# Fitting a nanobody to a bacterial DUF4280 protein

The target is a bacterial protein containing a DUF4280 domain. The site addressed here is a patch of strands bordered by proline-rich loops.

Target sequence: MPGYLLNQRTVAQCPHSGQAQFTALIPQVKVMGQPIAVKLSPSGAPGSPTPIAGCVNPPPPPPTNVGPCTTAFWNTAATKIKVMGNPVLLADSQSTCLPINAPLSILMTQTRVKGT

Starting nanobody: QVQLVESGGGLVQAGGSLRLSCAASESISSFDWVGWFRQAPGPEREFVATIALKYGSAYYRNSVKGRFTISRDNAKNTVYLQMNNMKPEDTAVYYCAAPRRSEGDPAAFVLYWGQGTQVTVSS

Backbone model:
Amino acid sequence: MPGYLLNQRTVAQCPHSGQAQFTALIPQVKVMGQPIAVKLSPSGAPGSPTPIAGCVNPPPPPPTNVGPCTTAFWNTAATKIKVMGNPVLLADSQSTCLPINAPLSILMTQTRVKGT
Amino acid sequence: QVQLVESGGGLVQAGGSLRLSCAASESISSFDWVGWFRQAPGPEREFVATIALKYGSAYYRNSVKGRFTISRDNAKNTVYLQMNNMKPEDTAVYYCAAPRRSEGDPAAFVLYWGQGTQVTVSS
């Protein structure tokens, strides 16, 4: 799915099956009937902090347990497409889940509109 | 209001070491994790290291693995970044950050950031 735009219906997961909750959506611009997702970097923060719900920690060695993935940030976005001044997120955009330093996997997104 | 204060930055020669401190205004055990980010000239901060505070698991960006160590001292409400074998590409403003669960949405997290400490590595 490289280059396809992400929207509110996009399914993205951390490596522990936690689900990304897209919050940086542009309700005025829709693809396949759903608001598109963009990269926002307010106050110099890494782009579009994206909460992760329901992360299942990997099995720890006793007595330790890996903390849950809480948030992902987007490291990259489209270079040629902006909406209201914000680059759009693409299926091949790079992300980092914290605390574990692993990318989100895009399992599903719309397949009608591509960009760079 | 959570406050994080970085210290320990400065000038170091390549191959040298520095230890950064992140002191929290409240117990660090209340956070799921504390992390270090850095910003060289450019618009965005990049991930460096995190420590997940329940069990002390540490995670690192690949380029610092084996050179940097994140650790904590719960009694002092402080997280440390020990930086060894430093390279000019490590030059940046270093920030610590911690998540706080949103009061209005318990599934949502807000990040709190320190003000940063400059680290400069000369050749």

All structures and binding effects described here are computed, and none has been measured. Numbering runs sequentially along each chain, without an antibody scheme.

At the start, binder W33, F47, T50, A52 and Y59 gather around target L98 to N101, and binder W33 hydrogen-bonds to target T70. Binder framework residues cover target P46, while binder E44 forms a salt bridge with target K39. Each variant is made from the working design, the best nanobody so far.

## Variant 1

A52D, S57G and F109L have a strongly negative predicted effect. Binder A52 rests on target P99, while binder S57 and F109 only graze the target. Aspartate may bury a charge against the proline ring, but the variant cannot be placed reliably, so the cause is uncertain. The starting nanobody remains the working design.

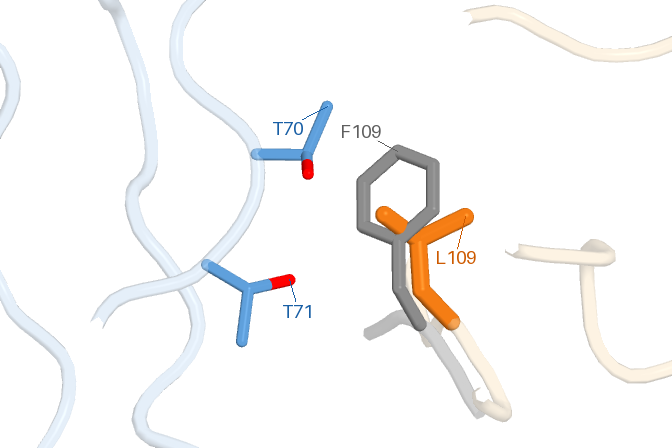
F109L is overlaid on the earlier pose near target T70 and T71, with the old side chain gray, the new one orange and target residues blue. Dashes in these pictures mark polar contacts in a single prediction; the text follows the consensus of the predictions, so the two can differ.

## Variant 2

For D32E, T50Y and Y59F, the predicted effect is strongly negative, and the edits are dropped. Binder D32 lies against target T70, and binder T50 hydrogen-bonds to the backbone of target P99. Tyrosine may be too large for threonine's place, though no dependable complex emerges to show it.

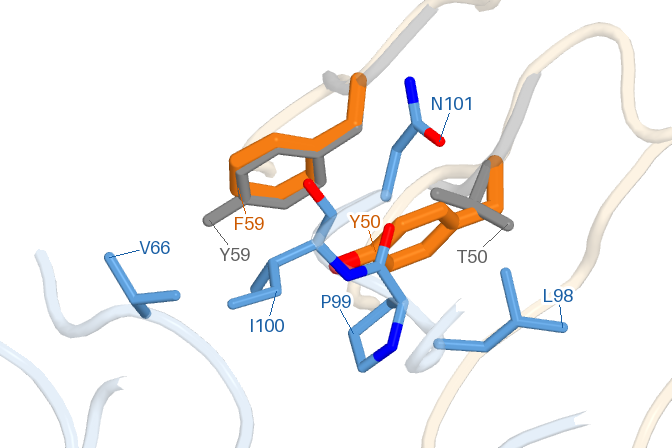
Y59F and T50Y are overlaid on the earlier pose beside target L98, P99 and I100.

## Variant 3

Y55F with F109Q gives a large negative predicted effect and is set aside. Binder Y55, which loses its hydroxyl, brushes target N65, and binder F109, which turns polar, brushes target T71. Such faint contacts do not explain why the binding mode becomes uncertain.

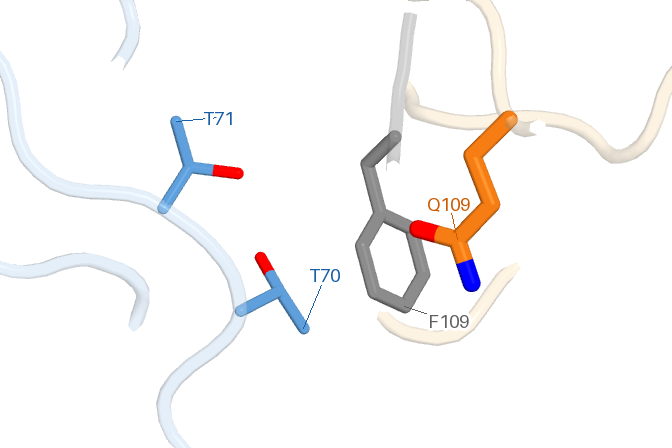
F109Q appears on the earlier pose with target T70 and T71.

## Variant 4

The predicted effect of Y59E and A107L is strongly negative, so neither is kept. Binder Y59 covers target P99 and I100, a nonpolar surface that probably suits glutamate poorly. Binder A107 scarcely reaches target P51, and without a credible complex the leucine's role is unknown.

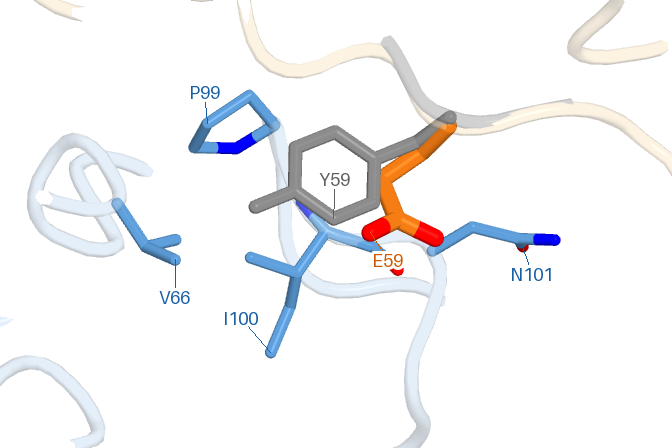
Y59E is superimposed on the earlier pose beside target P99 and I100.

## Variant 5

S57L, Y59M and A108W prove strongly negative in prediction and are discarded. A flexible chain replaces the ring over target P99 and I100, while bulk arrives at binder positions with little or no contact. Either might disturb the fit, which is no longer well defined.

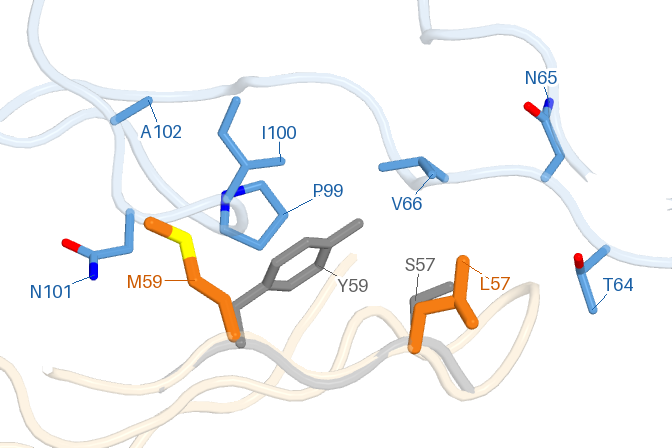
Y59M and S57L appear on the earlier pose near target N65, V66, P99 and I100.

## Variant 6

With W33F, Y59I and F109T, the predicted effect is strongly negative, and the working design stands. Binder W33 lies on target L98 and P99 and hydrogen-bonds to target T70. Phenylalanine is smaller and lacks the indole NH, a plausible loss, although the new contacts cannot be established.

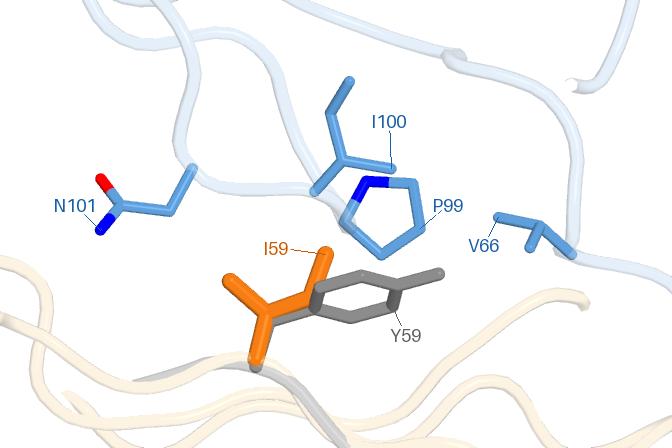
Y59I is overlaid on the earlier pose with target P99, I100 and N101.

## Variant 7

Y55N, Y59F and F109L carry a large negative predicted effect and are not retained. Binder position 59 keeps its ring, but the aromatic side chains near target N65 and T71 disappear. Their marginal contacts offer no clear reason why the nanobody loses a defined placement.

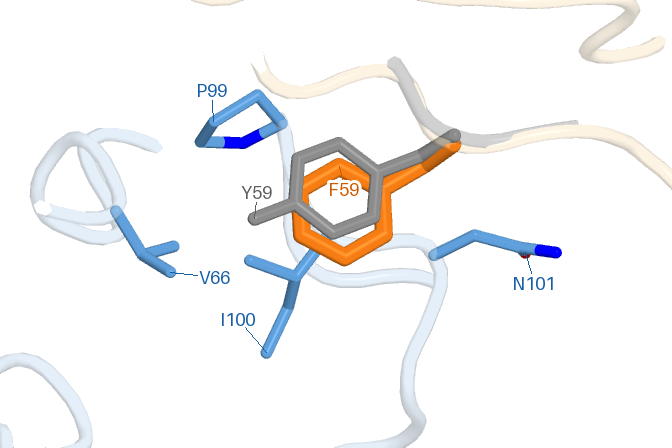
Y59F is shown on the earlier pose near target V66, P99 and I100.

## Variant 8

Combining T50A, Y55F and F109L has a strongly negative predicted effect. Alanine cannot supply the hydrogen bond from binder T50 to the backbone of target P99. That may contribute, but there is no trustworthy complex to inspect, and the edits are dropped.

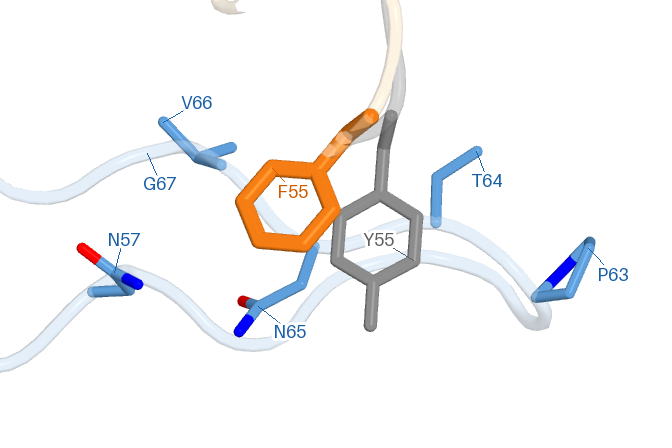
Y55F is superimposed on the earlier pose near target T64, N65 and V66.

## Variant 9

T50Q, Y55M and Y59I are strongly negative in their predicted effect and go no further. Glutamine can hydrogen-bond, but may overshoot the target P99 backbone that threonine reaches, while isoleucine removes the flat ring beside target I100. The resulting arrangement is unresolved.

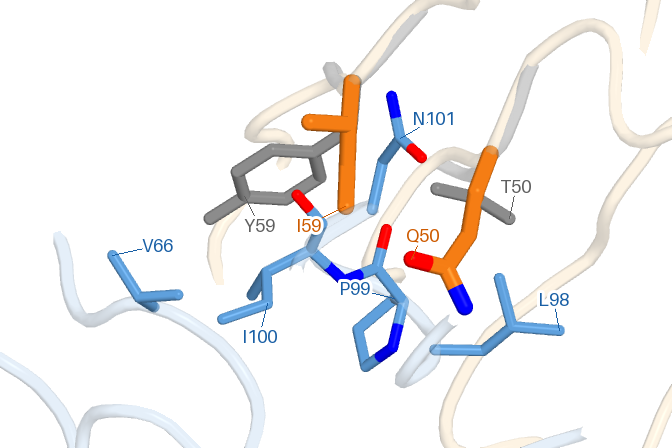
Y59I and T50Q appear on the earlier pose beside target L98, P99 and I100.

## Variant 10

For Y55E and F109M, the predicted effect is large and negative, leaving the working design unchanged. A charge arrives near target N65 and a flexible chain near target T71. No reliable placement results, which the light original contacts do not account for.

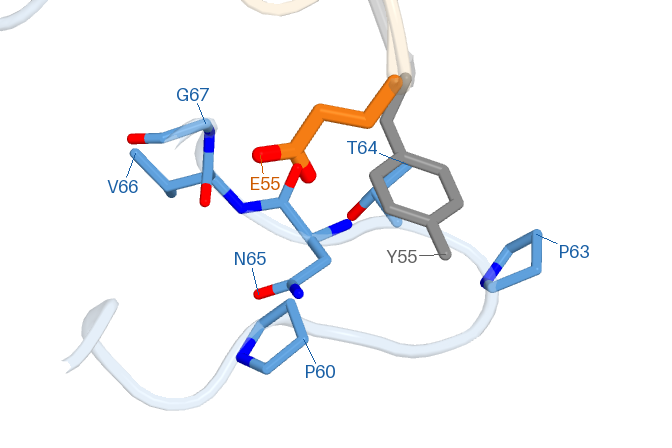
Y55E is overlaid on the earlier pose near target T64, N65 and V66.

## Variant 11

W33F, Y55H and F109H produce a strongly negative predicted effect and are set aside. All remain aromatic, yet the complex becomes uncertain. As in variant 6, losing the hydrogen bond from binder W33 to target T70 is a possible cause, but neither variant isolates it.

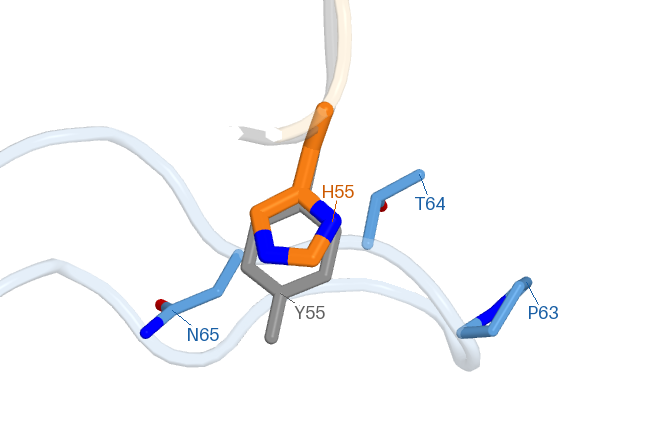
Y55H is shown on the earlier pose with target P63, T64 and N65.

## Variant 12

A52V and A107F have a positive predicted effect, and this variant becomes the working design. In CDR2, binder V52 keeps the contact with target P99 and adds target V66. In CDR3, where alanine hardly reaches target P51, binder F107 spreads across target Q21, P51 and A53.

Binder R101 also settles against target T70, and binder P106 against target A53. Both larger nonpolar side chains seem to fill unused space, and neither can take the credit alone.

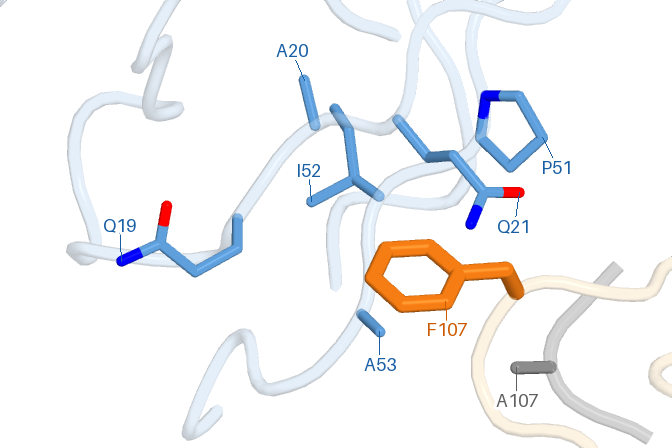
A107F is shown with target Q21, P51, I52 and A53.

## Variant 13

The predicted effect of Y55G, P99L and F109Q is positive, and all are carried forward. The binder's own P99, in CDR3, only skims target T70, whereas leucine lies against target T70 and T71. Binder Q109 preserves phenylalanine's contact with target P51 and makes hydrogen bonds to target T71 and the T70 backbone. Its amide appears well matched to these polar groups.

Binder G55 gives up most of tyrosine's contact with target V66. Elsewhere, hydrogen bonds to the backbone of target G44 and I52 are lost, while packing grows at target I52, F73 and L98. F109Q also occurs in the unfavorable variant 3, so its value may depend on the surrounding edits.

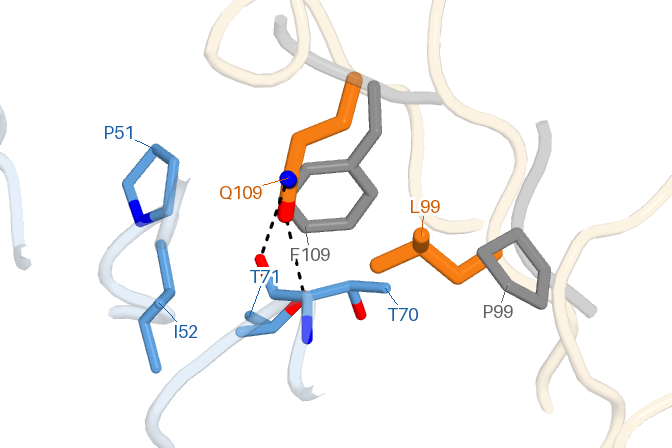
F109Q and P99L are shown with target P51, I52, T70 and T71.

## Variant 14

R101S, P106G and F107T have a strongly negative predicted effect and are discarded. The original side chains cover target T70, Q21 and the P51 to A53 strand. Smaller replacements probably uncover that surface, and glycine may loosen CDR3, though the variant's contacts cannot be assigned.

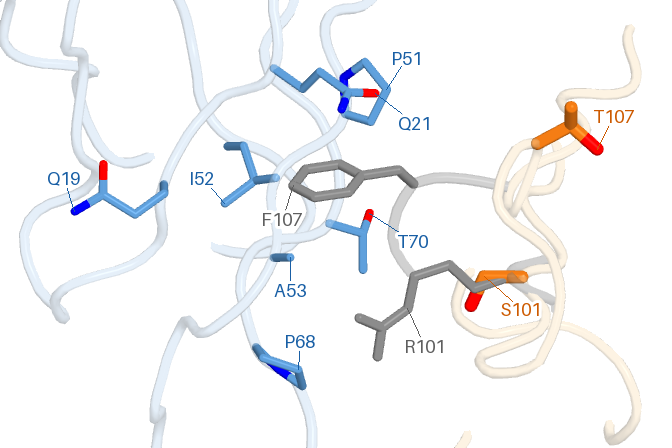
F107T and R101S are overlaid on the earlier pose near target Q21, P51, A53 and T70.

## Variant 15

With Y59F, G104E and V110A, the predicted effect is positive, and the edits enter the working design. Binder F59 covers target P99 and I100 as tyrosine does, suggesting that the hydroxyl is dispensable here, although variants 2 and 7 fare poorly with Y59F in other company.

Binder positions 104 and 110 make no persistent target contact before or after. Binder L111 gains target P49, perhaps through an adjustment of CDR3, but the contacts do not reveal which edit helps.

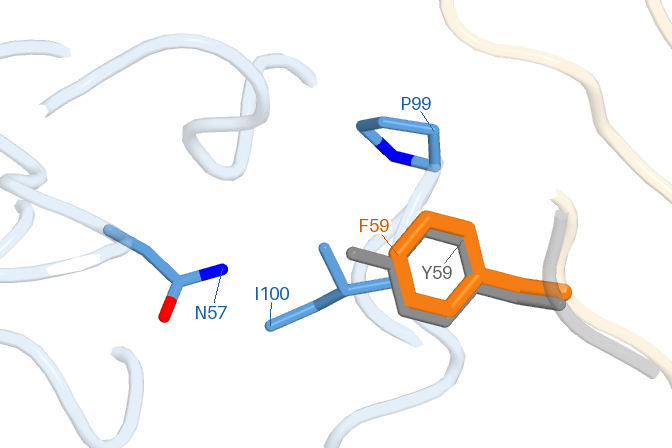
Y59F is shown with target N57, P99 and I100.

## Variant 16

V52A, F107L and Q109F bring a large negative predicted effect and are not kept. The edits shrink the side chain on target G67 and P99, remove the ring over target P51 to A53, and delete the amide bonded to target T70 and T71. The complex is no longer well defined, perhaps because CDR2 and CDR3 lose support together.

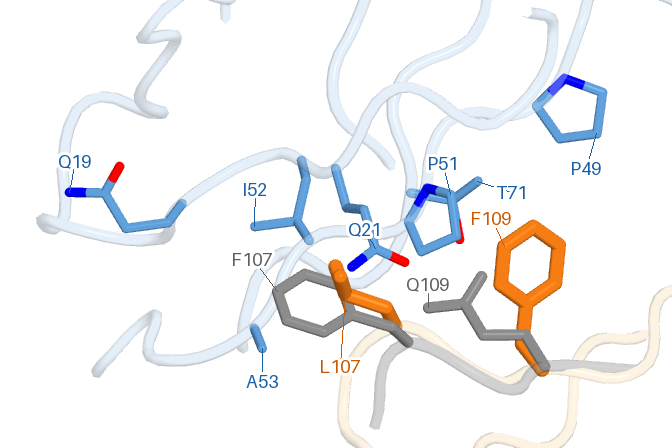
F107L and Q109F appear on the earlier pose near target Q21, P51, A53 and T71.

## Variant 17

For K54M and L99Y, the predicted effect is strongly negative, and the working design stands. Binder K54 leans on target V66, but methionine finds no lasting contact. Binder Y99 still meets target T70 and T71, yet the nanobody shifts, separating binder W33 from target F73, binder P106 from target A53 and binder F107 from target P51. The bulkier tyrosine may act as a wedge, though K54M could also contribute.

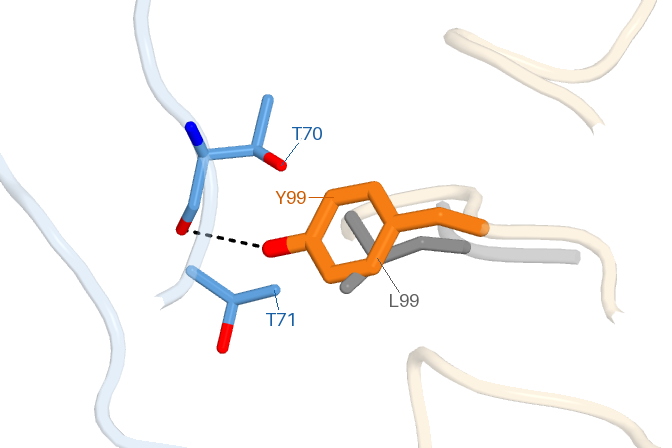
L99Y is shown with target T70 and T71.

## Variant 18

T50I and F59M give a negative predicted effect and are dropped. Binder I50 still contacts target L98 and P99, but has no hydroxyl for the backbone hydrogen bond. Binder M59 keeps target I100 and reaches target V66 and N101, while leaving target P99.

Binder W33 also loses target P99, and CDR2 contacts around target V66 and G67 rearrange. A poorer fit around the target proline is a likely explanation.

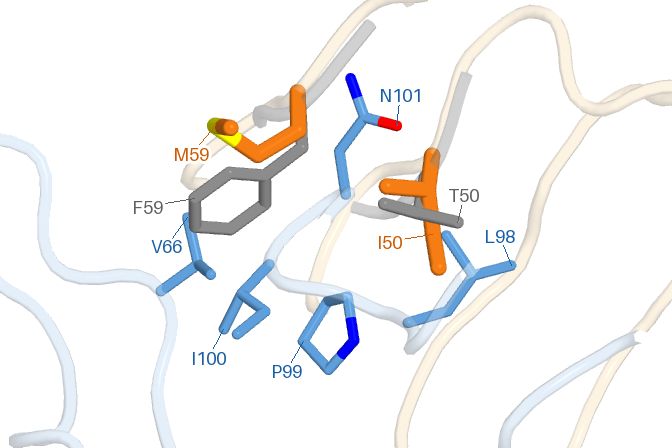
F59M and T50I are shown with target V66, L98, P99, I100 and N101.

## Variant 19

The predicted effect of F107L and Q109F is negative, so neither is retained. Binder L107 keeps most of the ring's contacts but loses target I52. Binder F109 touches target P49, P51 and T71, which apparently does not make up for that loss and for glutamine's hydrogen bonds.

Variant 16 differs only by adding V52A and fares worse, which supports valine at binder position 52, at least in this background.

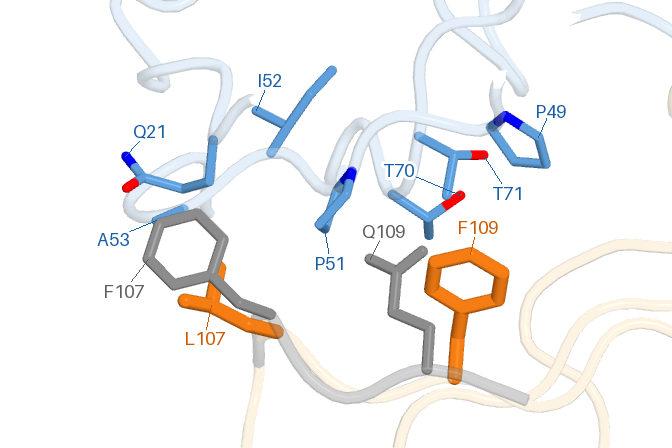
F107L and Q109F are shown with target P49, P51, I52, T70 and T71.

## The final design and what the target favors

The best design is variant 15, which carries A52V, Y55G, Y59F, P99L, G104E, A107F, F109Q and V110A. Relative to the start, their combined predicted effect is strongly positive, and the interface is modelled with confidence.

Final sequence: QVQLVESGGGLVQAGGSLRLSCAASESISSFDWVGWFRQAPGPEREFVATIVLKGGSAFYRNSVKGRFTISRDNAKNTVYLQMNNMKPEDTAVYYCAALRRSEEDPFAQALYWGQGTQVTVSS

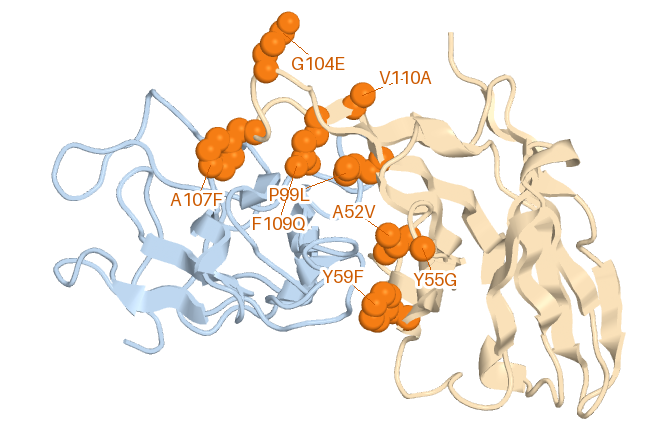
The final complex shows the target in pale blue and the binder in pale orange, with side chains that differ from the start as orange spheres.

Around target L98, P99 and I100, the predictions favor a close, largely nonpolar enclosure. The binder supplies tryptophan at 33, a compact hydrophobic valine at 52, an aromatic ring at 59 and a small hydrogen-bonding threonine at 50.

Along the target strands, they favor a broad ring at binder 107 over target P51 to A53, leucine at binder 99 against target T70 and T71, and an amide at binder 109 to bond with those threonines. The framework contacts with target K39, P46, L98 and N101 persist, but no variant tests them.

The predictions disfavor combinations that put charge or excess bulk beside target P99, remove the hydrogen bonds of binder W33, T50 or Q109, shrink binder F107, or pair tyrosine at binder 99 with the loss of binder K54. Because the edits come in groups, these preferences are better supported as a pattern than as rules for single residues.